Mutating a minibinder against a DUF4158 domain-containing protein

The target is a DUF4158 domain-containing protein from Streptosporangiaceae.

Target sequence: MAVDYLSDEQVRRYGAFVADPTPEELEQFFFLDEQGLVEARKKRRKHNRLGWSVQWGTVRMLGTFLEDPIEVPWAVVDYVAEQLGIDDPSCIKQYAERSETQYEHTGEIRKLLTFREFAEAEE

Starting binder: SKLELLKLDLKLVIFQKEFLEKKIKEYKELKAKGEEDPDFTEKDYKFSKKMLKKEEKEEKKVKKKIKKVEKELAAQ

Predicted structure:
């Protein structure tokens, strides 16, 4: 089947993940480097560490946040949870219950993403 | 490019702004019905209104940066 590339707007509106990410995409966008682990571990609750990290990878892969930040393939959640040492990835279901936390995390991620990219561009 | 990063930044600010607008609208609709969302209190509503003003300012700031970079590129 020929698959047209979705625009950024279509991705936001129709479900971000048209298929499970490939292993290469998981490693490229959802692997937590040392800085990513440090930032994730600042969240005291495991569901917040998992949810933040999923959002971090999602925006890097898709160029947008999701309205429901946990509406992602199981493969994504499992890949991130393993890196964080989280035995029960279903805890992520608690993440979307607090919209203030979700909003604050999107602000953190936006600043972190743009700071890193601007710093590299200045070189 | 710097312009592409700024345009991404603007998309994310707009997402944050629209997220807050939606939560505020939903709260007002429930309150008009005499209903409540136990996960979105009056405290959350006031926080969202405050942050919406912040995101509106941020949107304007990013738009100005984009226009400045566009002018610089056009002058080359």

All structures and binding outcomes here are computed predictions, not measurements.

Where the binder carries glutamine in place of Lys2, histidine in place of Phe19 and glutamine in place of Glu58, its predicted affinity falls steeply. Phe19, on the first helix, lies against target Ser99, Gln102 and Tyr103, whereas the more polar histidine only grazes target Glu67. On the second helix, neutral Gln58 gives up the salt bridge to target Arg110. Either loss could matter, while position 2 is marginal throughout. The starting design remains the parent.

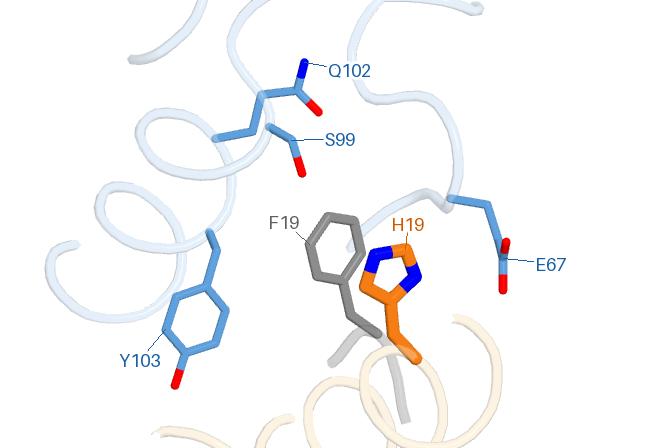
Histidine (new side chain, orange) in place of Phe19 (old, gray), with target Glu67, Ser99, Gln102 and Tyr103 in blue. Throughout, dashed lines are the polar contacts of just the one model drawn; the discussion ignores those that don't recur across predictions.

Against the target, the variant with glutamine in place of Met51 is predicted to perform better than the parent. Both side chains rest against target Tyr103, but the amide adds a hydrogen bond, which probably explains the gain. This variant becomes the parent.

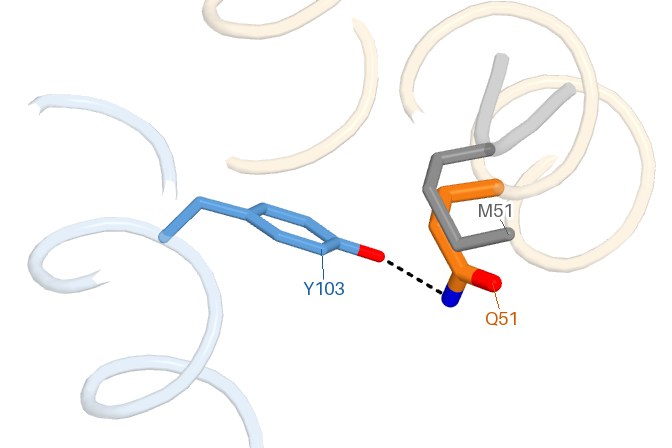
Glutamine in place of Met51, with target Tyr103.

Were the binder to take glutamate in place of Lys65, the expected result would be essentially unchanged binding. Neither residue holds a steady contact with the target, so the charge reversal seems to go unfelt. It is not kept.

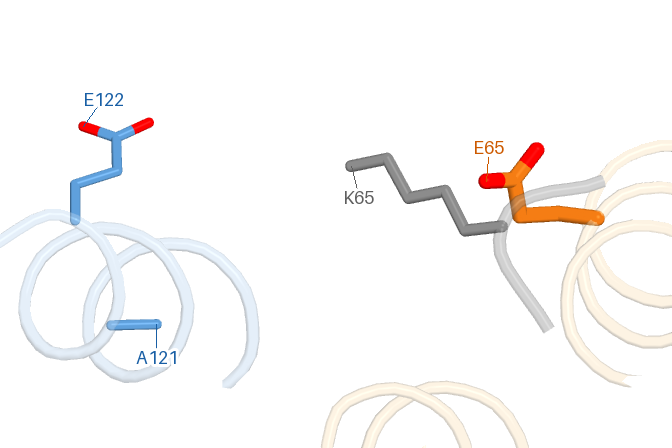
Glutamate in place of Lys65, with target Ala121 and Glu122.

With leucine in place of Phe15, arginine in place of Phe47 and asparagine in place of Lys68, the target is predicted to be bound far more weakly, and the binder cannot be reliably placed. In the parent, Phe15 covers the target loop of Phe65, Leu66 and Glu67, while Phe47 meets target Glu100, Tyr103 and Glu104. Losing both rings is a likelier cause than changing Lys68, which has no lasting contact.

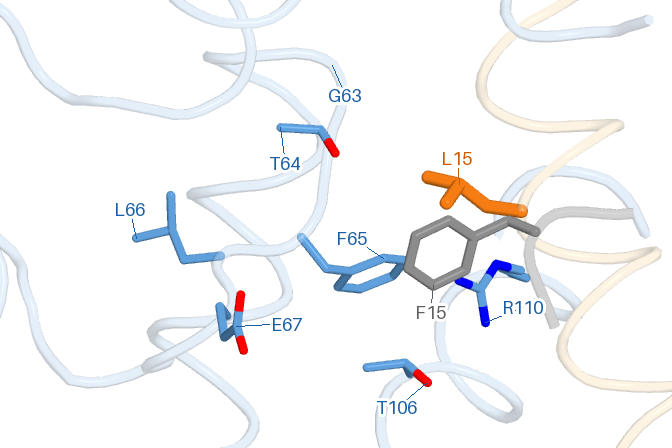
Leucine in place of Phe15, with target Gly63 through Glu67, Thr106 and Arg110.

Where phenylalanine stands in place of Asp39, in the binder's loop, modelled affinity is preserved. A backbone hydrogen bond to target Arg98 gives way to packing against target Glu97, and binder Asp44 loses its salt bridge to that arginine. The trade appears even, and the parent stays.

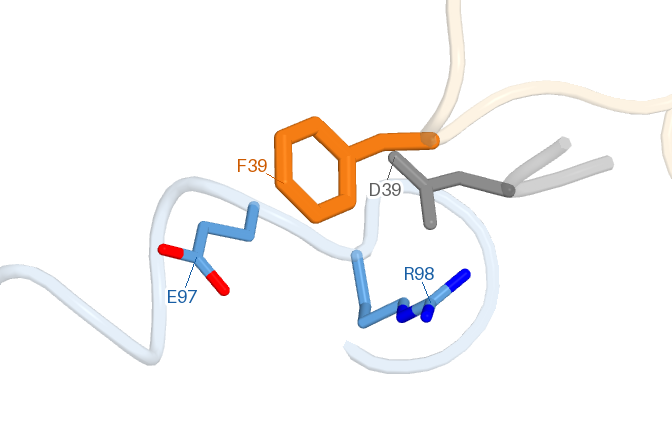
Phenylalanine in place of Asp39, with target Glu97 and Arg98.

The variant with asparagine in place of Leu12, lysine in place of Phe15 and arginine in place of Glu55 is predicted to perform far worse, with no dependable docking. Leu12 normally nestles against target Val59, Phe65 and Arg110, beside the binder's Phe15, and Glu55 hydrogen-bonds to target Tyr103. Polar groups probably suit the greasy patch around target Phe65 poorly, though the charge reversal may contribute.

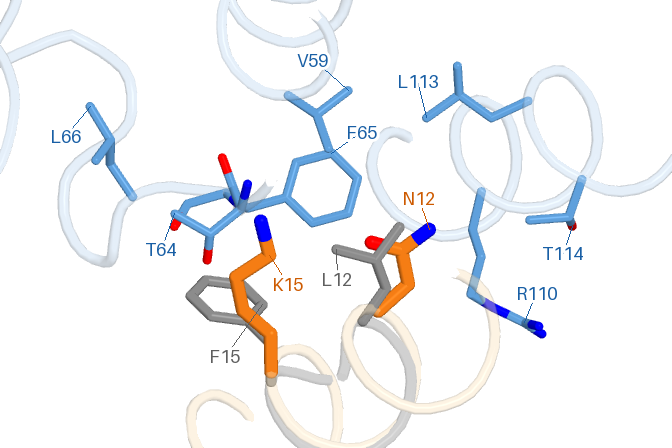
Asparagine in place of Leu12 and lysine in place of Phe15, laid onto the parent's pose, with target Val59, Thr64, Phe65, Leu66, Arg110, Leu113 and Thr114.

Were the binder to take tryptophan in place of Lys2, the predicted result would be a loss of binding. Lysine only brushes target Phe118, while the indole settles against it. That looks attractive, so the contacts do not explain the loss.

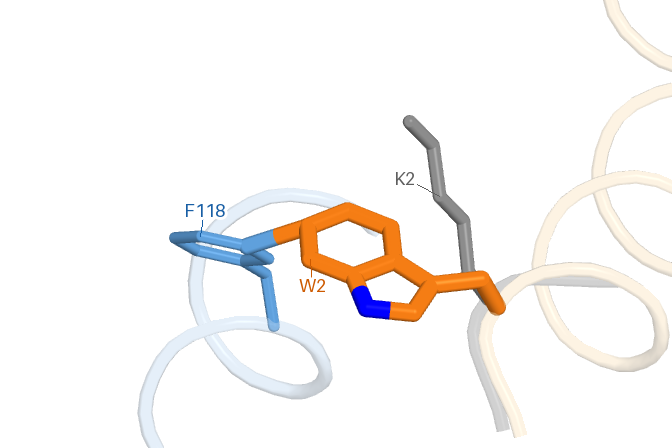
Tryptophan in place of Lys2, with target Phe118 and the old binder laid onto the new pose.

With isoleucine in place of Leu5, methionine in place of Phe47 and asparagine in place of Glu58, the target is expected to be bound less well. Ile5 adds target Thr114 to its contacts with Glu117 and Phe118. However, Met47 loses target Tyr103 and Glu104, and Asn58 cannot form the salt bridge to target Arg110. The pose shifts, and binder Gln16 loses its packing with Tyr103 and its hydrogen bond to Arg110. New contacts near the binder's N-terminus apparently fail to compensate.

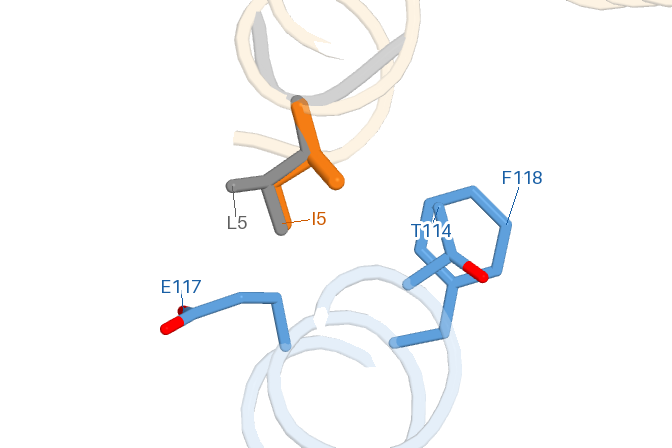
Isoleucine in place of Leu5, with target Thr114, Glu117 and Phe118 and the old binder laid onto the new pose.

Where the binder has isoleucine in place of Leu6, glutamine in place of Val13 and phenylalanine in place of Leu20, predicted affinity drops sharply. Ile6 lets go of target Phe118, while Gln13 and Phe20 still meet target Arg110 and Tyr103, respectively. Binder contacts with target Arg98 and Ser99 also vanish. Perhaps the larger side chains disturb the first helix's seating, but no single mutation can be blamed.

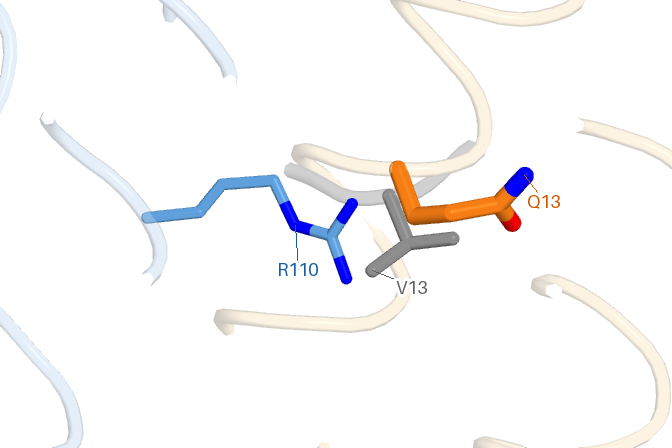
Glutamine in place of Val13, with target Arg110.

The variant with tyrosine in place of Phe19, histidine in place of Lys22 and methionine in place of Gln51 is predicted to perform much worse. Tyr19 gains hydrogen bonds to target Gln102 and the Ser99 backbone, His22 trades a salt bridge to target Glu67 for a hydrogen bond, and Met51 surrenders the favorable bond to target Tyr103. That reversal probably explains part of the fall, and the new hydroxyl may not repay the cost of shedding its water.

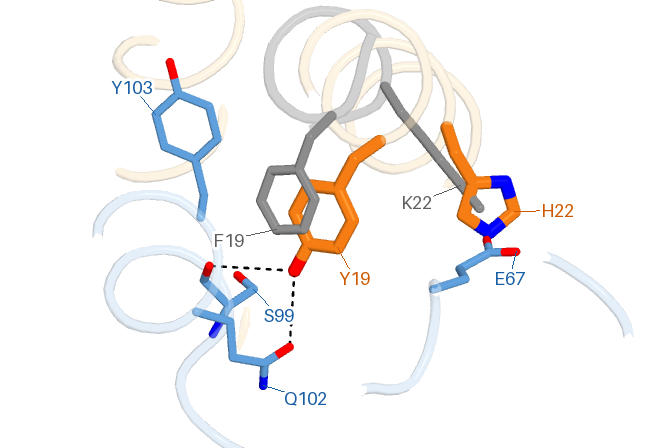
Tyrosine in place of Phe19 and histidine in place of Lys22, with target Glu67, Ser99, Gln102 and Tyr103.

Were the binder to take tyrosine in place of Lys68, modelled binding would stay about the same. Neither side chain steadily engages the target, and binder Glu55 stops packing against target Tyr103 at no apparent cost. The parent is retained.

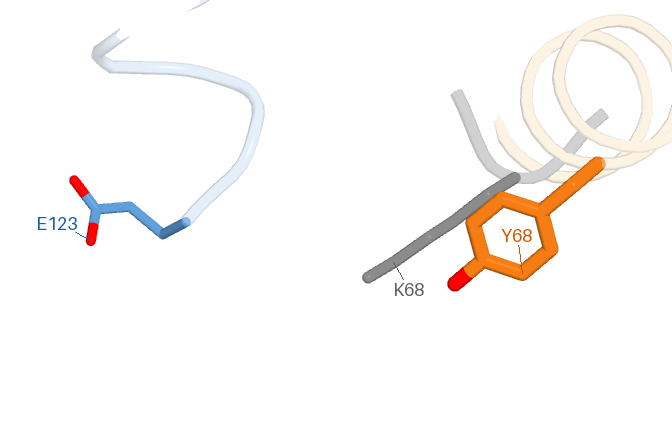
Tyrosine in place of Lys68, with target Glu123.

With isoleucine in place of Leu6, asparagine in place of Gln16 and leucine in place of Gln51, the target is predicted to be bound far less well, and the binder's position becomes uncertain. Gln16 normally hydrogen-bonds to target Thr106 and Arg110, and asparagine may be too short for this. Leu51 cannot hydrogen-bond to target Tyr103, and Ile6 may again lose target Phe118.

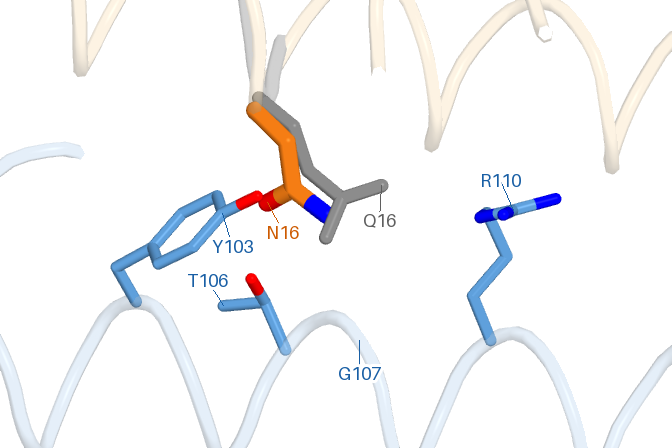
Asparagine in place of Gln16, laid onto the parent's pose, with target Tyr103, Thr106, Gly107 and Arg110.

Where the binder carries arginine in place of Lys11, phenylalanine in place of Asp39 and phenylalanine in place of Ser48, predicted affinity climbs. Arg11 keeps the hydrogen bond to the backbone of target Gly63, and Phe39 again exchanges target Arg98 for Glu97. Phe48 reaches target Ser99, Glu100 and Tyr103, where serine had no steady contact, and binder Lys23 and Phe40 make new contacts with Ser99. Since Phe39 alone was neutral, Phe48 is a plausible source of the gain, though it is not tested alone. All three mutations enter the new parent.

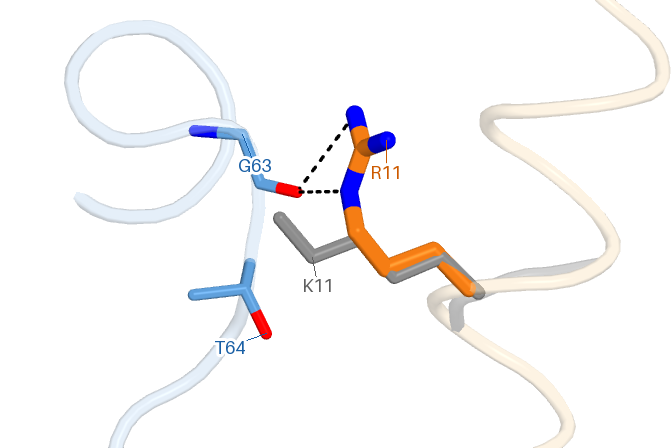
Arginine in place of Lys11, with target Gly63 and Thr64.

The variant with asparagine in place of Leu8 is predicted to perform on a par with this parent. Contact with target Gly63 disappears, while binder Asp9 gains packing against target Arg110. Leu8 seems dispensable, but the mutation is not adopted.

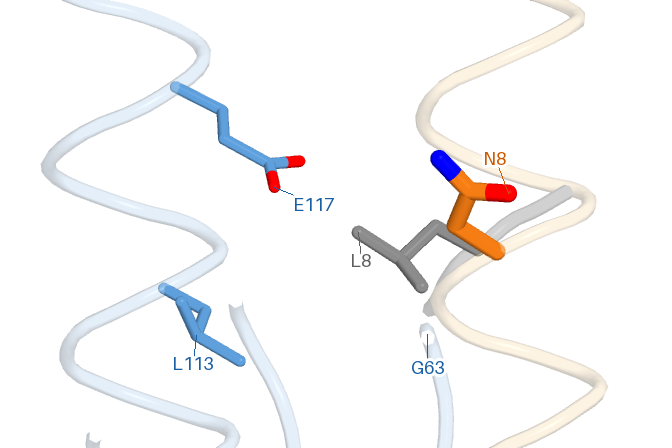
Asparagine in place of Leu8, with target Gly63, Leu113 and Glu117.

Were the binder to take asparagine in place of Leu12, glutamate in place of Lys22 and serine in place of Phe48, the predicted result would be a large loss of binding, with no trustworthy placement. Asn12 would bring an amide to target Val59 and Phe65, Glu22 would face the like charge of target Glu67, and Ser48 removes the ring beside target Tyr103. Earlier parents docked with Ser48, so that reversal alone is an unlikely explanation.

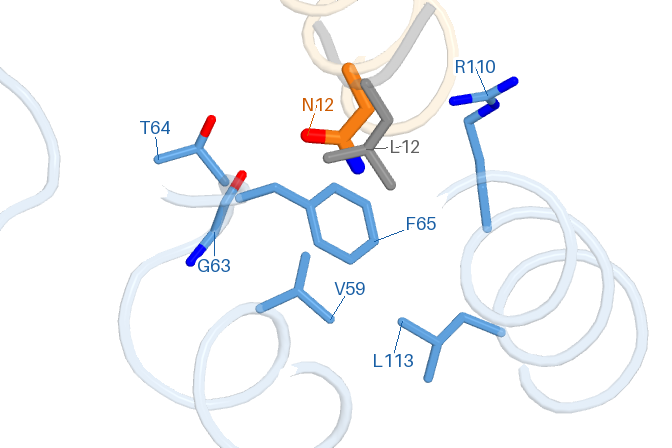
Asparagine in place of Leu12, with target Val59, Gly63, Thr64, Phe65, Arg110 and Leu113.

With serine in place of Asp9, the target is expected to be bound about as well as before. Serine loses the salt bridge to target Arg110 and only skims target Thr114. Binder Glu55 now pairs with Arg110, and binder Asp44 with target Arg98, which may compensate. The parent keeps Asp9.

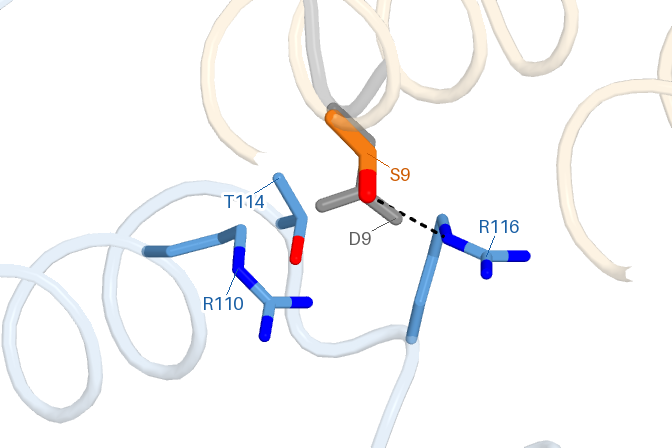
Serine in place of Asp9, with target Arg110, Thr114 and Arg116 and the old binder laid onto the new pose.

Where the binder has alanine in place of Leu12, lysine in place of Gln16 and leucine in place of Phe47, predicted affinity plunges and no reliable complex emerges. Alanine would probably leave a gap against target Val59 and Phe65, lysine would put a positive charge beside target Arg110, and leucine offers target Tyr103 less surface. Their effects cannot be separated.

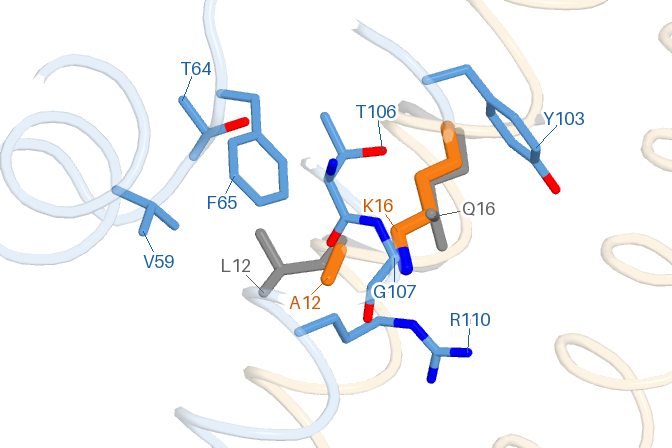
Lysine in place of Gln16 and alanine in place of Leu12, laid onto the parent's pose, with target Val59, Thr64, Phe65, Tyr103, Thr106, Gly107 and Arg110.

The variant with leucine in place of Lys22 is predicted to perform much like the parent. Leucine still leans against target Glu67 without the salt bridge, suggesting that packing is enough here. It is not carried forward.

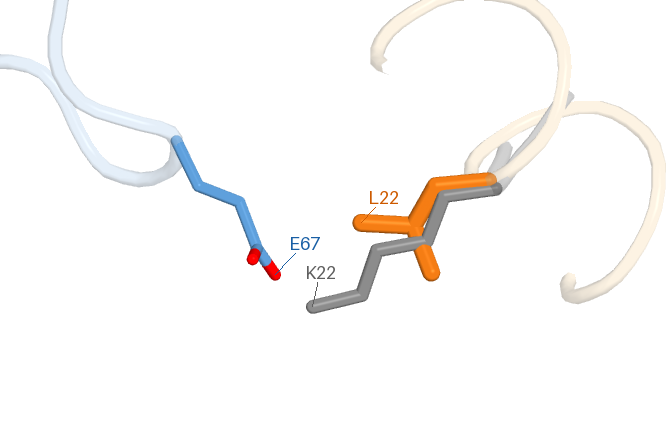
Leucine in place of Lys22, with target Glu67.

The best design thus has arginine in place of Lys11, phenylalanine in place of both Asp39 and Ser48, and glutamine in place of Met51. It is predicted to bind far better than the start, with a confidently modelled interface.

Final binder: SKLELLKLDLRLVIFQKEFLEKKIKEYKELKAKGEEDPFFTEKDYKFFKKQLKKEEKEEKKVKKKIKKVEKELAAQ

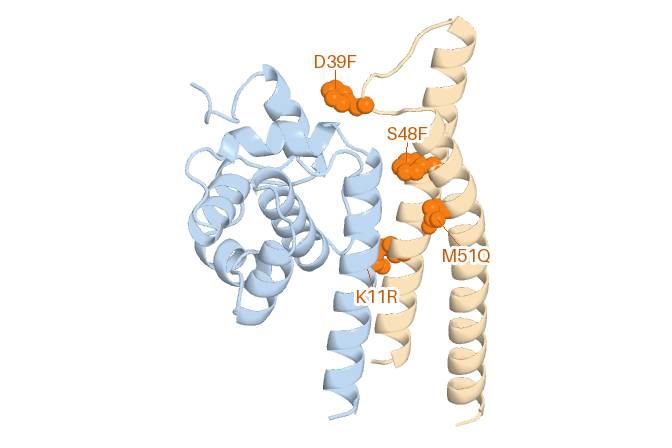
The final complex, with the target pale blue, the binder pale orange and the side chains that differ from the start as orange spheres.

The predictions favor a binder that covers the target's Val59 and Phe65 patch with Leu12 and Phe15, and surrounds target Tyr103 with the hydrophobic Phe19, Leu20, Phe47 and Phe48 and the hydrogen-bonding Gln51 and Glu55. They also favor keeping binder Gln16 to bridge target Thr106 and Arg110, with an acid such as Glu58 facing that arginine. Only the benefit of Gln51 is isolated; the other preferences are inferred from contacts and combined mutations.

Binder positions 8, 9, 22, 39, 65 and 68 each tolerate the single mutation tried. The predictions argue against shrinking the central hydrophobic side chains or making them polar, placing like charges opposite target Glu67 or Arg110, and putting tryptophan at binder position 2, where extra contact comes with weaker modelled binding.